# Fitting a helical minibinder to an acidic site on ribonuclease III

A cluster of carboxylates is hard to cover: the groups are well hydrated, and a binder must replace the interactions they lose when water is displaced. This site on ribonuclease III from Bdelloidea poses that problem, with acidic helices lying beside loops of mixed polar and nonpolar character.

Target sequence: MNRAELLRRFQVTCGYTFKNIRLLEEALTHDSNRVNDNSLPTYQRLEFLGDSVLNLVVSEYLFHNYPGADEGELSKKREKLTDSTKQAQIAEKLKLKDHIVFGQGVQRDIYAGHHDFVESIIGAVYIDSGMDESKKLIRRLWELTDSYTPNNAGGYCVIS

Starting minibinder, 70 residues: SPRRALRRLRYALSKELRAIKFTEEQVEEVISVVRDTGDRLGQDPDISVREAMRRVAAKAKAKIEKIKAQ

Computed backbone of the complex, before any changes:
Amino acid sequence: MNRAELLRRFQVTCGYTFKNIRLLEEALTHDSNRVNDNSLPTYQRLEFLGDSVLNLVVSEYLFHNYPGADEGELSKKREKLTDSTKQAQIAEKLKLKDHIVFGQGVQRDIYAGHHDFVESIIGAVYIDSGMDESKKLIRRLWELTDSYTPNNAGGYCVIS
Amino acid sequence: SPRRALRRLRYALSKELRAIKFTEEQVEEVISVVRDTGDRLGQDPDISVREAMRRVAAKAKAKIEKIKAQ
């Protein structure tokens, strides 16, 4: 299967179609590809950005859905939603193992860092389409649902 | 957050190892130690971020010295 078809399949899998496909390519490029091209864009800067986007979206979700929780409780809940175990589950849903591009010397079958690329995908969506699309992606992948939709009355939900 | 601290360590370490001419295979050997150790320690609710990072750094250093001795 050629690279263009793999990228099309990835976009179907994650439920987001990139306007600038080069952002998706960058988000899936491991830094081992820079061995002979130090200027090649790789996933790490998008991962840096995506980490902030993910934490903001999850924090906002928890703020609205757990109005009785204090900062410490919210922080613990956020940690569970963003830890490496959770992101490994998301990476599996995205089939990231099949889409990451490695340079020479890194073997696809023994590489174990696929969960790091979840945040690079989030960063790429944020750059391509902004916060609203990033929220949709994150809510879909994490299966986040509001039991109560806030409106002008300012209500919060109790998690069921 | 140990995850953010581990990410920073991985990035800095990869850059340093390439600067001293480790092959990509050797870089991945060290980064795998960082990742595996960090994941194990992240499952321990009683360990502080500071202590977890200290142990990860020690494991990485030991692996680097082993590779240099080859």
């Amino acid at each position: 299967m050629n690279r263009a078809e793999l990228l099309r399949r990835f976009q179907v899998t994650c439920g987001y179609t990139f306007k600038n496909i080069r952002l998706l390519e960058e988000a899936l490029t491991h830094d081992s590809n820079r061995v002979n091209d130090n200027s090649l864009p790789t996933y790490q800067r998008l991962e840096f950005l995506g980490d902030s986007v993910l934490n903001l979206v999850v924090s906002e979700y928890l703020f609205h859905n757990y109005p009785g929780a204090d900062e410490g409780e919210l922080s613990k809940k956020r940690e569970k939603l963003t830890d490496s175990t959770k992101q490994a589950q998301i990476a599996e849903k995205l089939k990231l193992k099949d889409h990451i591009v490695f340079g020479q010397g890194v073997q696809r079958d023994i590489y174990a860092g696929h969960h790091d690329f979840v945040e690079s995908i989030i960063g790429a969506v944020y750059i391509d389409s902004g916060m609203d699309e990033s929220k949709k992606l994150i809510r879909r992948l994490w299966e986040l649902t509001d039991s109560y939709t806030p409106n002008n009355a300012g209500g919060y939900c109790v998690i069921s | 957050s140990p995850r953010r601290a581990l990410r920073r360590l991985r990035y800095a370490l990869s850059k340093e190892l390439r600067a001293i001419k480790f092959t990509e295979e050797q870089v991945e050997e060290v980064i795998s130690v960082v990742r595996d150790t960090g994941d194990r320690l992240g499952q321990d609710p009683d360990i502080s971020v500071r202590e977890a990072m200290r142990r990860v750094a020690a494991k990485a250093k030991a692996k680097i010295e082993k590779i240099k001795a080859q």

All structures and binding changes here are computed rather than measured.

At the start, Arg3, Arg4, Arg7 and Arg10 on the binder's first helix face the target's Glu47, Asp51, Asp116 and Glu119. The second helix runs past the target loop around Tyr111. Mutations are always in the binder, and each variant is made from and compared with the baseline, the best design so far.

## Both helices at the acidic patch

With lysine in place of Glu29 and tyrosine in place of Arg35, both on the second helix, predicted affinity improves over the start. Position 29 makes no lasting target contact with either side chain. Arg35 lies against target Gly113 and His115 and forms a salt bridge with Asp116, whereas Tyr35 rests on Ala112 and Gly113 and hydrogen-bonds to Asp116.

A ring may suit these small loop residues, though neither mutation is tested alone. Elsewhere, binder Arg7 gains a salt bridge to target Glu47 and binder Arg10 a hydrogen bond to target Tyr43, while binder Tyr11 loses its hold on target Gln44 and Glu47. Both mutations carry forward.

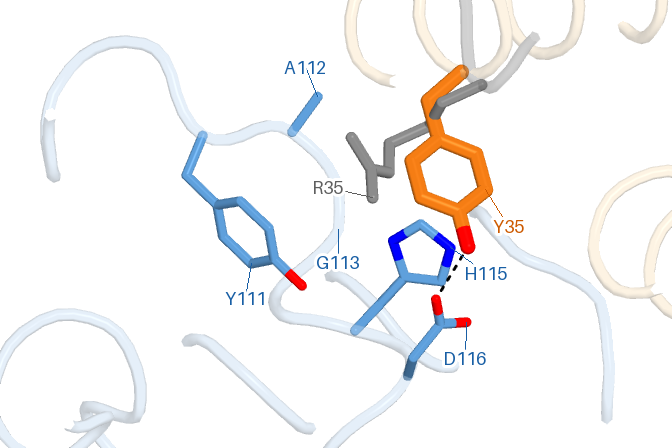
Tyrosine (orange) in place of Arg35 (gray), with target Ala112, Gly113, His115 and Asp116 in blue. Dashes in these pictures mark polar contacts in a single prediction; the text counts only contacts that most of the models share.

For this binder, lysine in place of Arg3 is predicted to help binding. Lysine keeps the salt bridges to target Asp51 and Glu119 and the hydrogen bond to the Thr82 backbone, but gives up packing against Asp83 and Ser84. Binder Arg7 also switches from target Asp51 to Asp116, so the smaller charged group may let its neighbor settle more favorably. Lys3 joins the baseline.

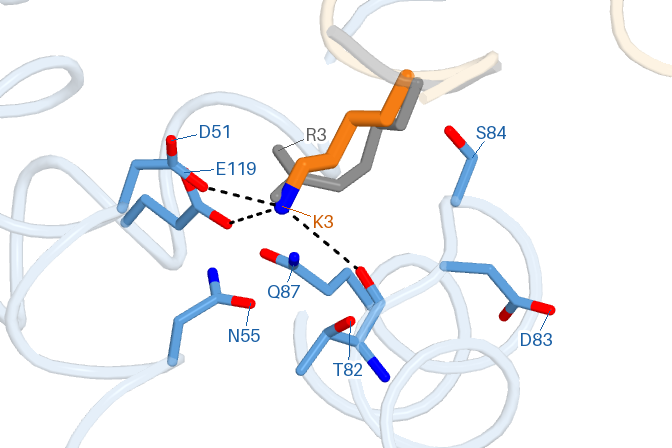
Lysine in place of Arg3, with target Asp51, Thr82 and Glu119.

## Rim and center of the interface

Think of serine in place of Glu25 with histidine in place of Tyr35 as a large downgrade to predicted binding. Glu25 only grazes target residues 105 to 107, while the baseline's Tyr35 covers target Ala112, Gly113 and His115 and bonds to Asp116. The variant cannot be placed reliably, so its contacts are unknown. Histidine may be too short to do tyrosine's job.

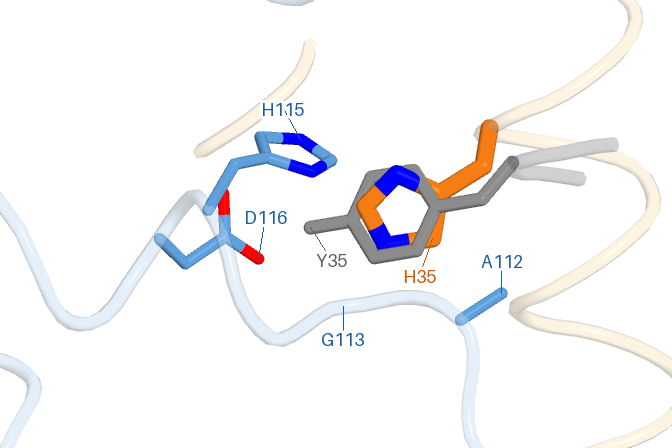
Histidine in place of Tyr35, with target Ala112, Gly113, His115 and Asp116.

The expected effect of tyrosine in place of Arg18 and proline in place of Asp39 is a large reduction in binding. In the baseline, Arg18 brushes target Asp31 and Ser32, and Asp39 has no steady partner. No trustworthy complex emerges, which such light contacts do not explain. Proline, lacking a backbone amide hydrogen, may disrupt the second helix.

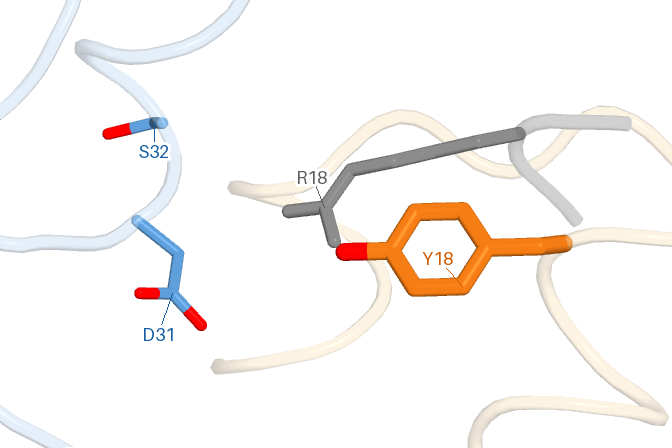
Tyrosine in place of Arg18, overlaid on the baseline pose beside target Asp31 and Ser32.

With histidine in place of Arg7 and leucine in place of Glu24, predicted affinity declines sharply. Arg7 pairs with target Glu47, Asp116 and Glu119, and Glu24 rests on target Ser32. The new arrangement is uncertain, but a short, mostly neutral histidine is probably a poor substitute among those acids.

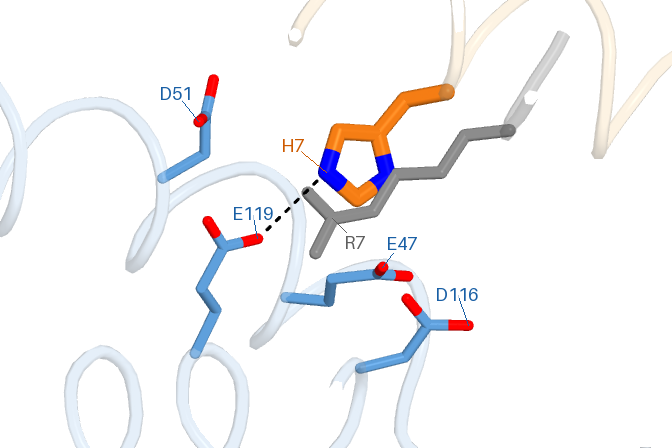
Histidine in place of Arg7, with target Glu47, Asp51, Asp116 and Glu119.

Lysine in place of Glu28 greatly hinders modelled binding. Glu28, on the second helix, lies against target Val106 and Tyr111, and this mutation alone leaves the binder without a dependable placement. Charge reversal is a plausible cause: an acidic site need not welcome positive charge all around its rim.

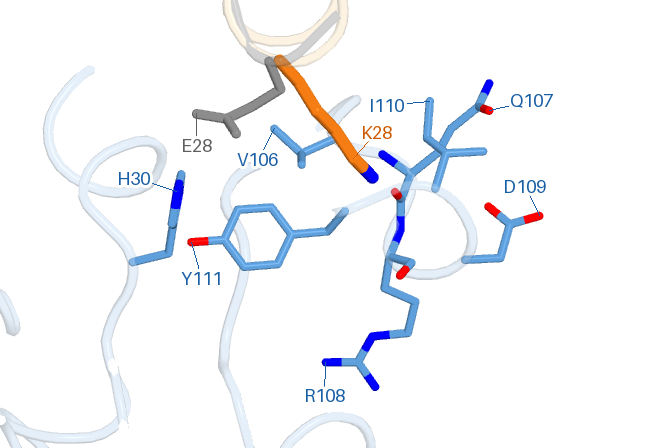
Lysine in place of Glu28, overlaid on the baseline pose near target Val106, Arg108 and Tyr111.

## Around target Glu47

Proline in place of Arg7 with phenylalanine in place of Tyr35 amounts to a major downgrade in predicted binding. No clear pose is found. Proline removes the charge facing target Glu47, Asp116 and Glu119 and may bend the first helix, while phenylalanine lacks the hydroxyl for bonding to Asp116. Either loss could matter.

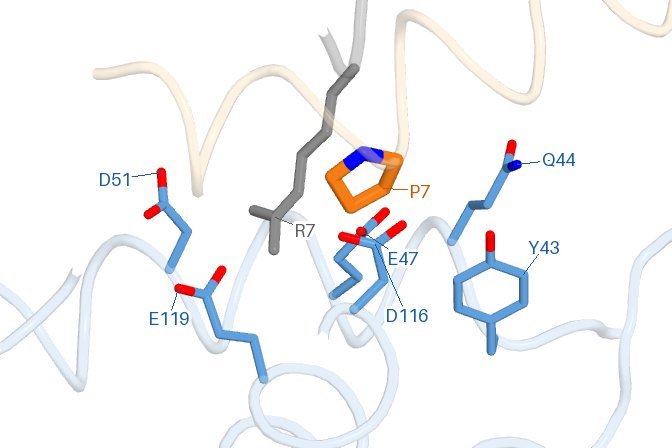
Proline in place of Arg7, overlaid on the baseline pose near target Glu47, Asp116 and Glu119.

The computed effect of lysine in place of Arg7 and alanine in place of Tyr11 is a steep reduction in binding. Lys7 retains target Glu47 and Glu119 but misses Asp116, and Ala11 loses tyrosine's faint touch on target Gln44. Binder Lys3 also loses its bond to target Thr82. New contacts from binder Glu24 to target Val35 and binder Asp39 to target Ser84 do not compensate. Arginine's broad guanidinium may span acids that lysine cannot, although the alanine could share the blame.

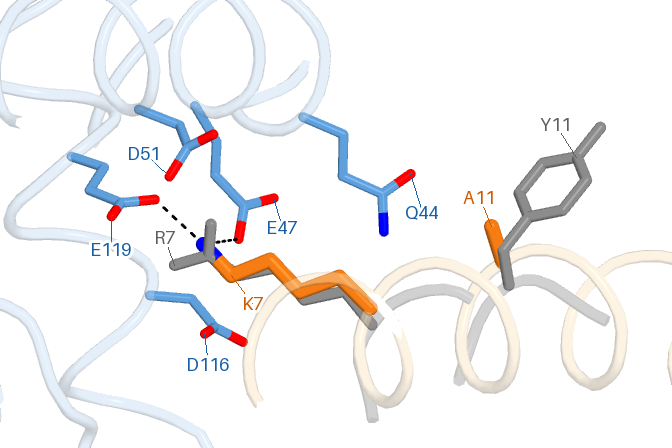
Lysine in place of Arg7 and alanine in place of Tyr11, with target Gln44, Glu47, Asp116 and Glu119.

With lysine in place of Arg7 and asparagine in place of Tyr35, predicted affinity falls far below the baseline. The new contacts cannot be read with confidence. Both original residues engage target Asp116, so the pair may weaken that attachment from both helices while also removing the ring from the target loop.

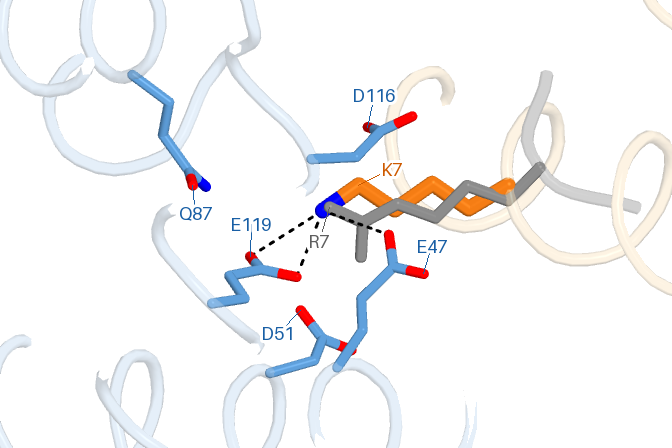
Lysine in place of Arg7, with target Glu47, Asp51, Asp116 and Glu119.

## The amino terminus and the second helix

For this binder, arginine in place of Ser1 with histidine in place of Glu25 is expected to hinder binding. Ser1, ahead of the first helix, scarcely meets target Glu79. Arg1 hydrogen-bonds to target Asn55 but approaches target Arg78, where repulsion may outweigh the new bond. His25, like the glutamate, only skims the target loop.

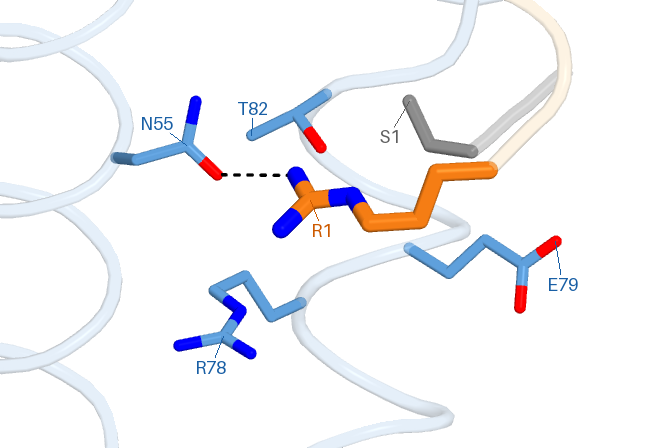
Arginine in place of Ser1, with target Asn55, Arg78 and Glu79.

Think of lysine in place of Glu24 with phenylalanine in place of Asp39 as a severe downgrade to modelled binding. The first reverses a charge resting on target Ser32, and the second puts a hydrophobic ring where there is no steady target contact. With the variant's position unresolved, the cause stays open.

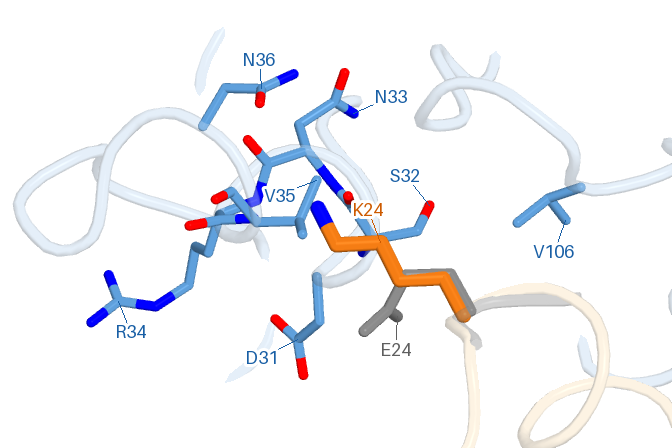
Lysine in place of Glu24, overlaid on the baseline pose near target Ser32, Arg34 and Val35.

The predicted effect of arginine in place of Lys3 and asparagine in place of Glu25 is a reduction in binding. Arg3 keeps lysine's partners and adds packing on target Asp83, while Asn25 turns a glancing contact into hydrogen bonds with target Gln107. Binder Arg7 regains target Asp51, and binder Glu28 slips off target Val106. The result fits the earlier preference for Lys3, and shows that added hydrogen bonds do not guarantee a better design.

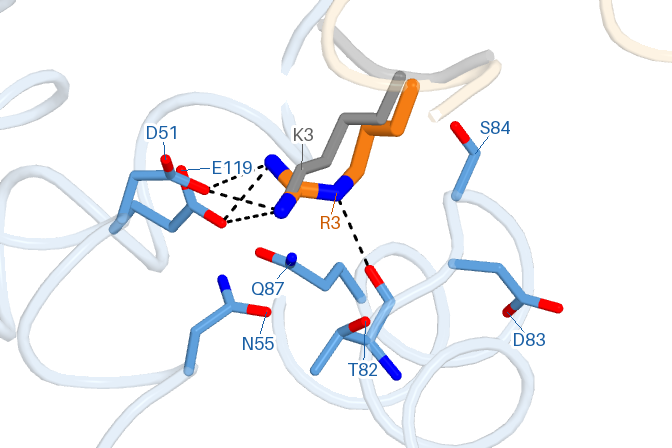
Arginine in place of Lys3, with target Asp51, Thr82, Asp83 and Glu119.

## The middle of the first helix

With valine in place of Arg7 and methionine in place of Arg10, computed affinity drops steeply. Arg10 normally hydrogen-bonds to target Tyr43 and shares target Glu47 and Asp116 with binder Arg7. No reliable pose remains, probably because nonpolar side chains offer those carboxylates nothing in exchange for water.

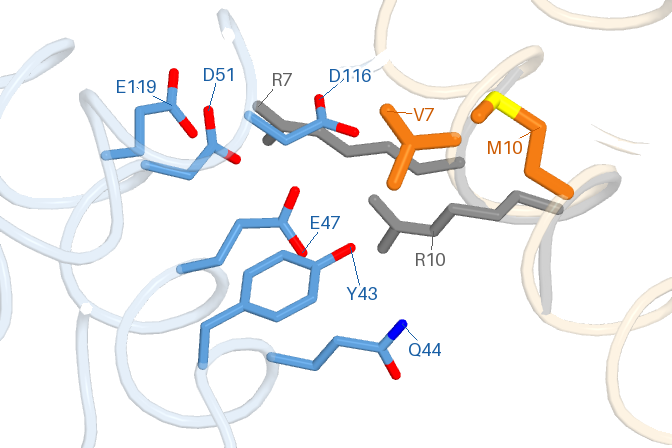
Valine in place of Arg7 and methionine in place of Arg10, overlaid on the baseline pose near target Tyr43, Glu47 and Asp116.

Tyrosine in place of Arg7 strongly hinders predicted binding. The complex is again poorly defined, and here position 7 alone is responsible. Tyrosine can donate a hydrogen bond, but its neutral ring presumably cannot replace the salt bridges to target Glu47, Asp116 and Glu119.

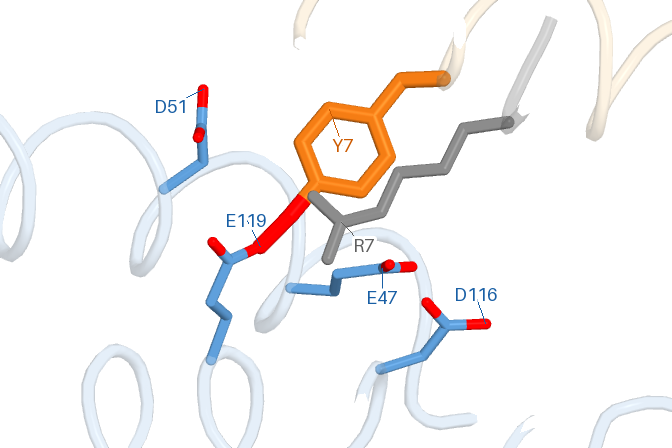
Tyrosine in place of Arg7, with target Glu47, Asp51, Asp116 and Glu119.

## The target loop and neighboring acids

Tyrosine in place of Glu25 with lysine in place of Asp36 amounts to an upgrade in predicted binding. Both original residues hardly reach the target. Now Tyr25 lies against target Gln107 and Ile110, and Lys36 against target Ala112. Fuller coverage of the loop may help, as may less negative charge near an acidic site, but the credit cannot be divided. Both mutations enter the baseline.

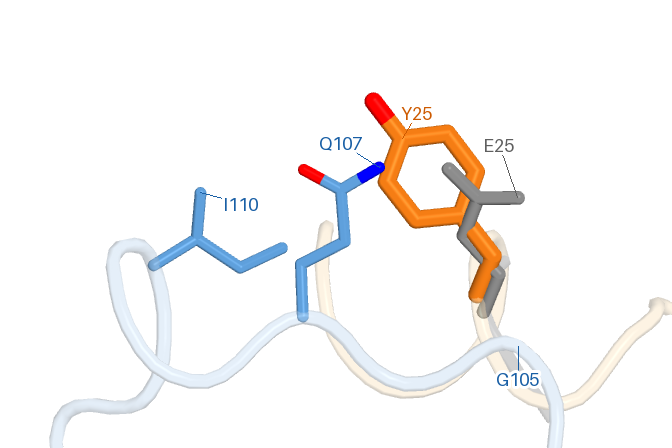
Tyrosine in place of Glu25, with target Gly105, Gln107 and Ile110.

The expected effect of isoleucine in place of Arg10 and asparagine in place of Glu28 is a large reduction in binding. The variant has no convincing placement. Isoleucine cannot reproduce arginine's polar links to target Tyr43, Glu47 and Asp116, and the shorter asparagine may fit less well against target Val106 and Tyr111.

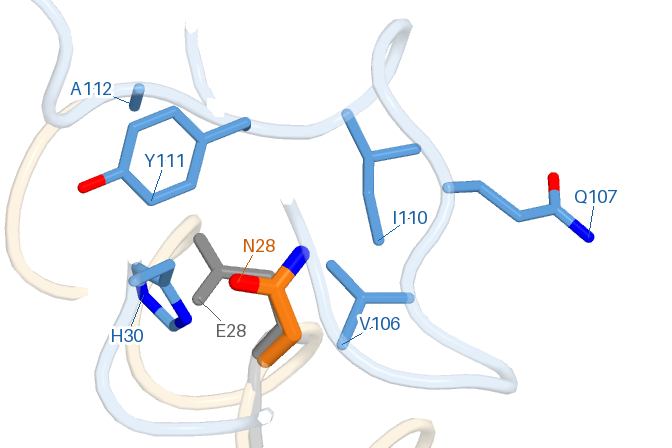
Asparagine in place of Glu28, overlaid on the baseline pose near target Val106 and Tyr111.

With histidine in place of both Arg10 and Arg18, predicted affinity declines greatly. In this baseline, Arg18 forms a salt bridge with target Asp31, and Arg10 pairs with target Glu47 and Asp116. The new contacts are uncertain, but histidine probably lacks the reach and charge for these roles.

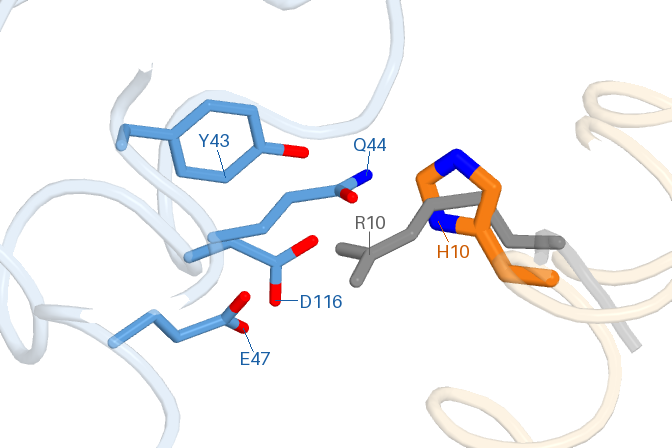
Histidine in place of Arg10, with target Tyr43, Glu47 and Asp116.

## What this target wants from a binder

The best design carries Lys3, Tyr25, Lys29, Tyr35 and Lys36, and is predicted to bind far better than the start, with a confidently modelled interface.

Final sequence: SPKRALRRLRYALSKELRAIKFTEYQVEKVISVVYKTGDRLGQDPDISVREAMRRVAAKAKAKIEKIKAQ

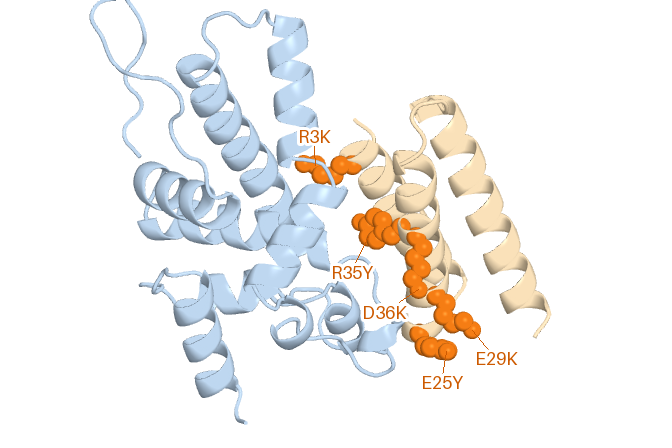
The final complex, with the target pale blue, the binder pale orange and side chains that differ from the start as orange spheres.

The predictions favor a positively charged first helix. Binder Lys3 meets target Asp51 and Glu119, binder Arg4 meets Asp51, and binder Arg18 meets Asp31. At the center, binder Arg7 and Arg10 share target Glu47 and Asp116. Every variant replacing either fares much worse, even with lysine at position 7, although Arg10 is never changed alone.

On the second helix, they favor side chains that cover the target loop: Tyr25 on target Gln107 and Ile110, Glu28 on target Val106 and Tyr111, Lys36 on target Ala112, and Tyr35, which combines ring packing with a hydrogen bond to target Asp116. Binder Glu24 rests on target Ser32 and Val35, and the binder's own Ser32 bonds to the backbone of target Ile110.

The predictions argue against neutral residues at the acidic center and against lysine at position 28. More tentatively, since the evidence comes from paired mutations, they discourage proline within the helices and positive charge beside target Arg78.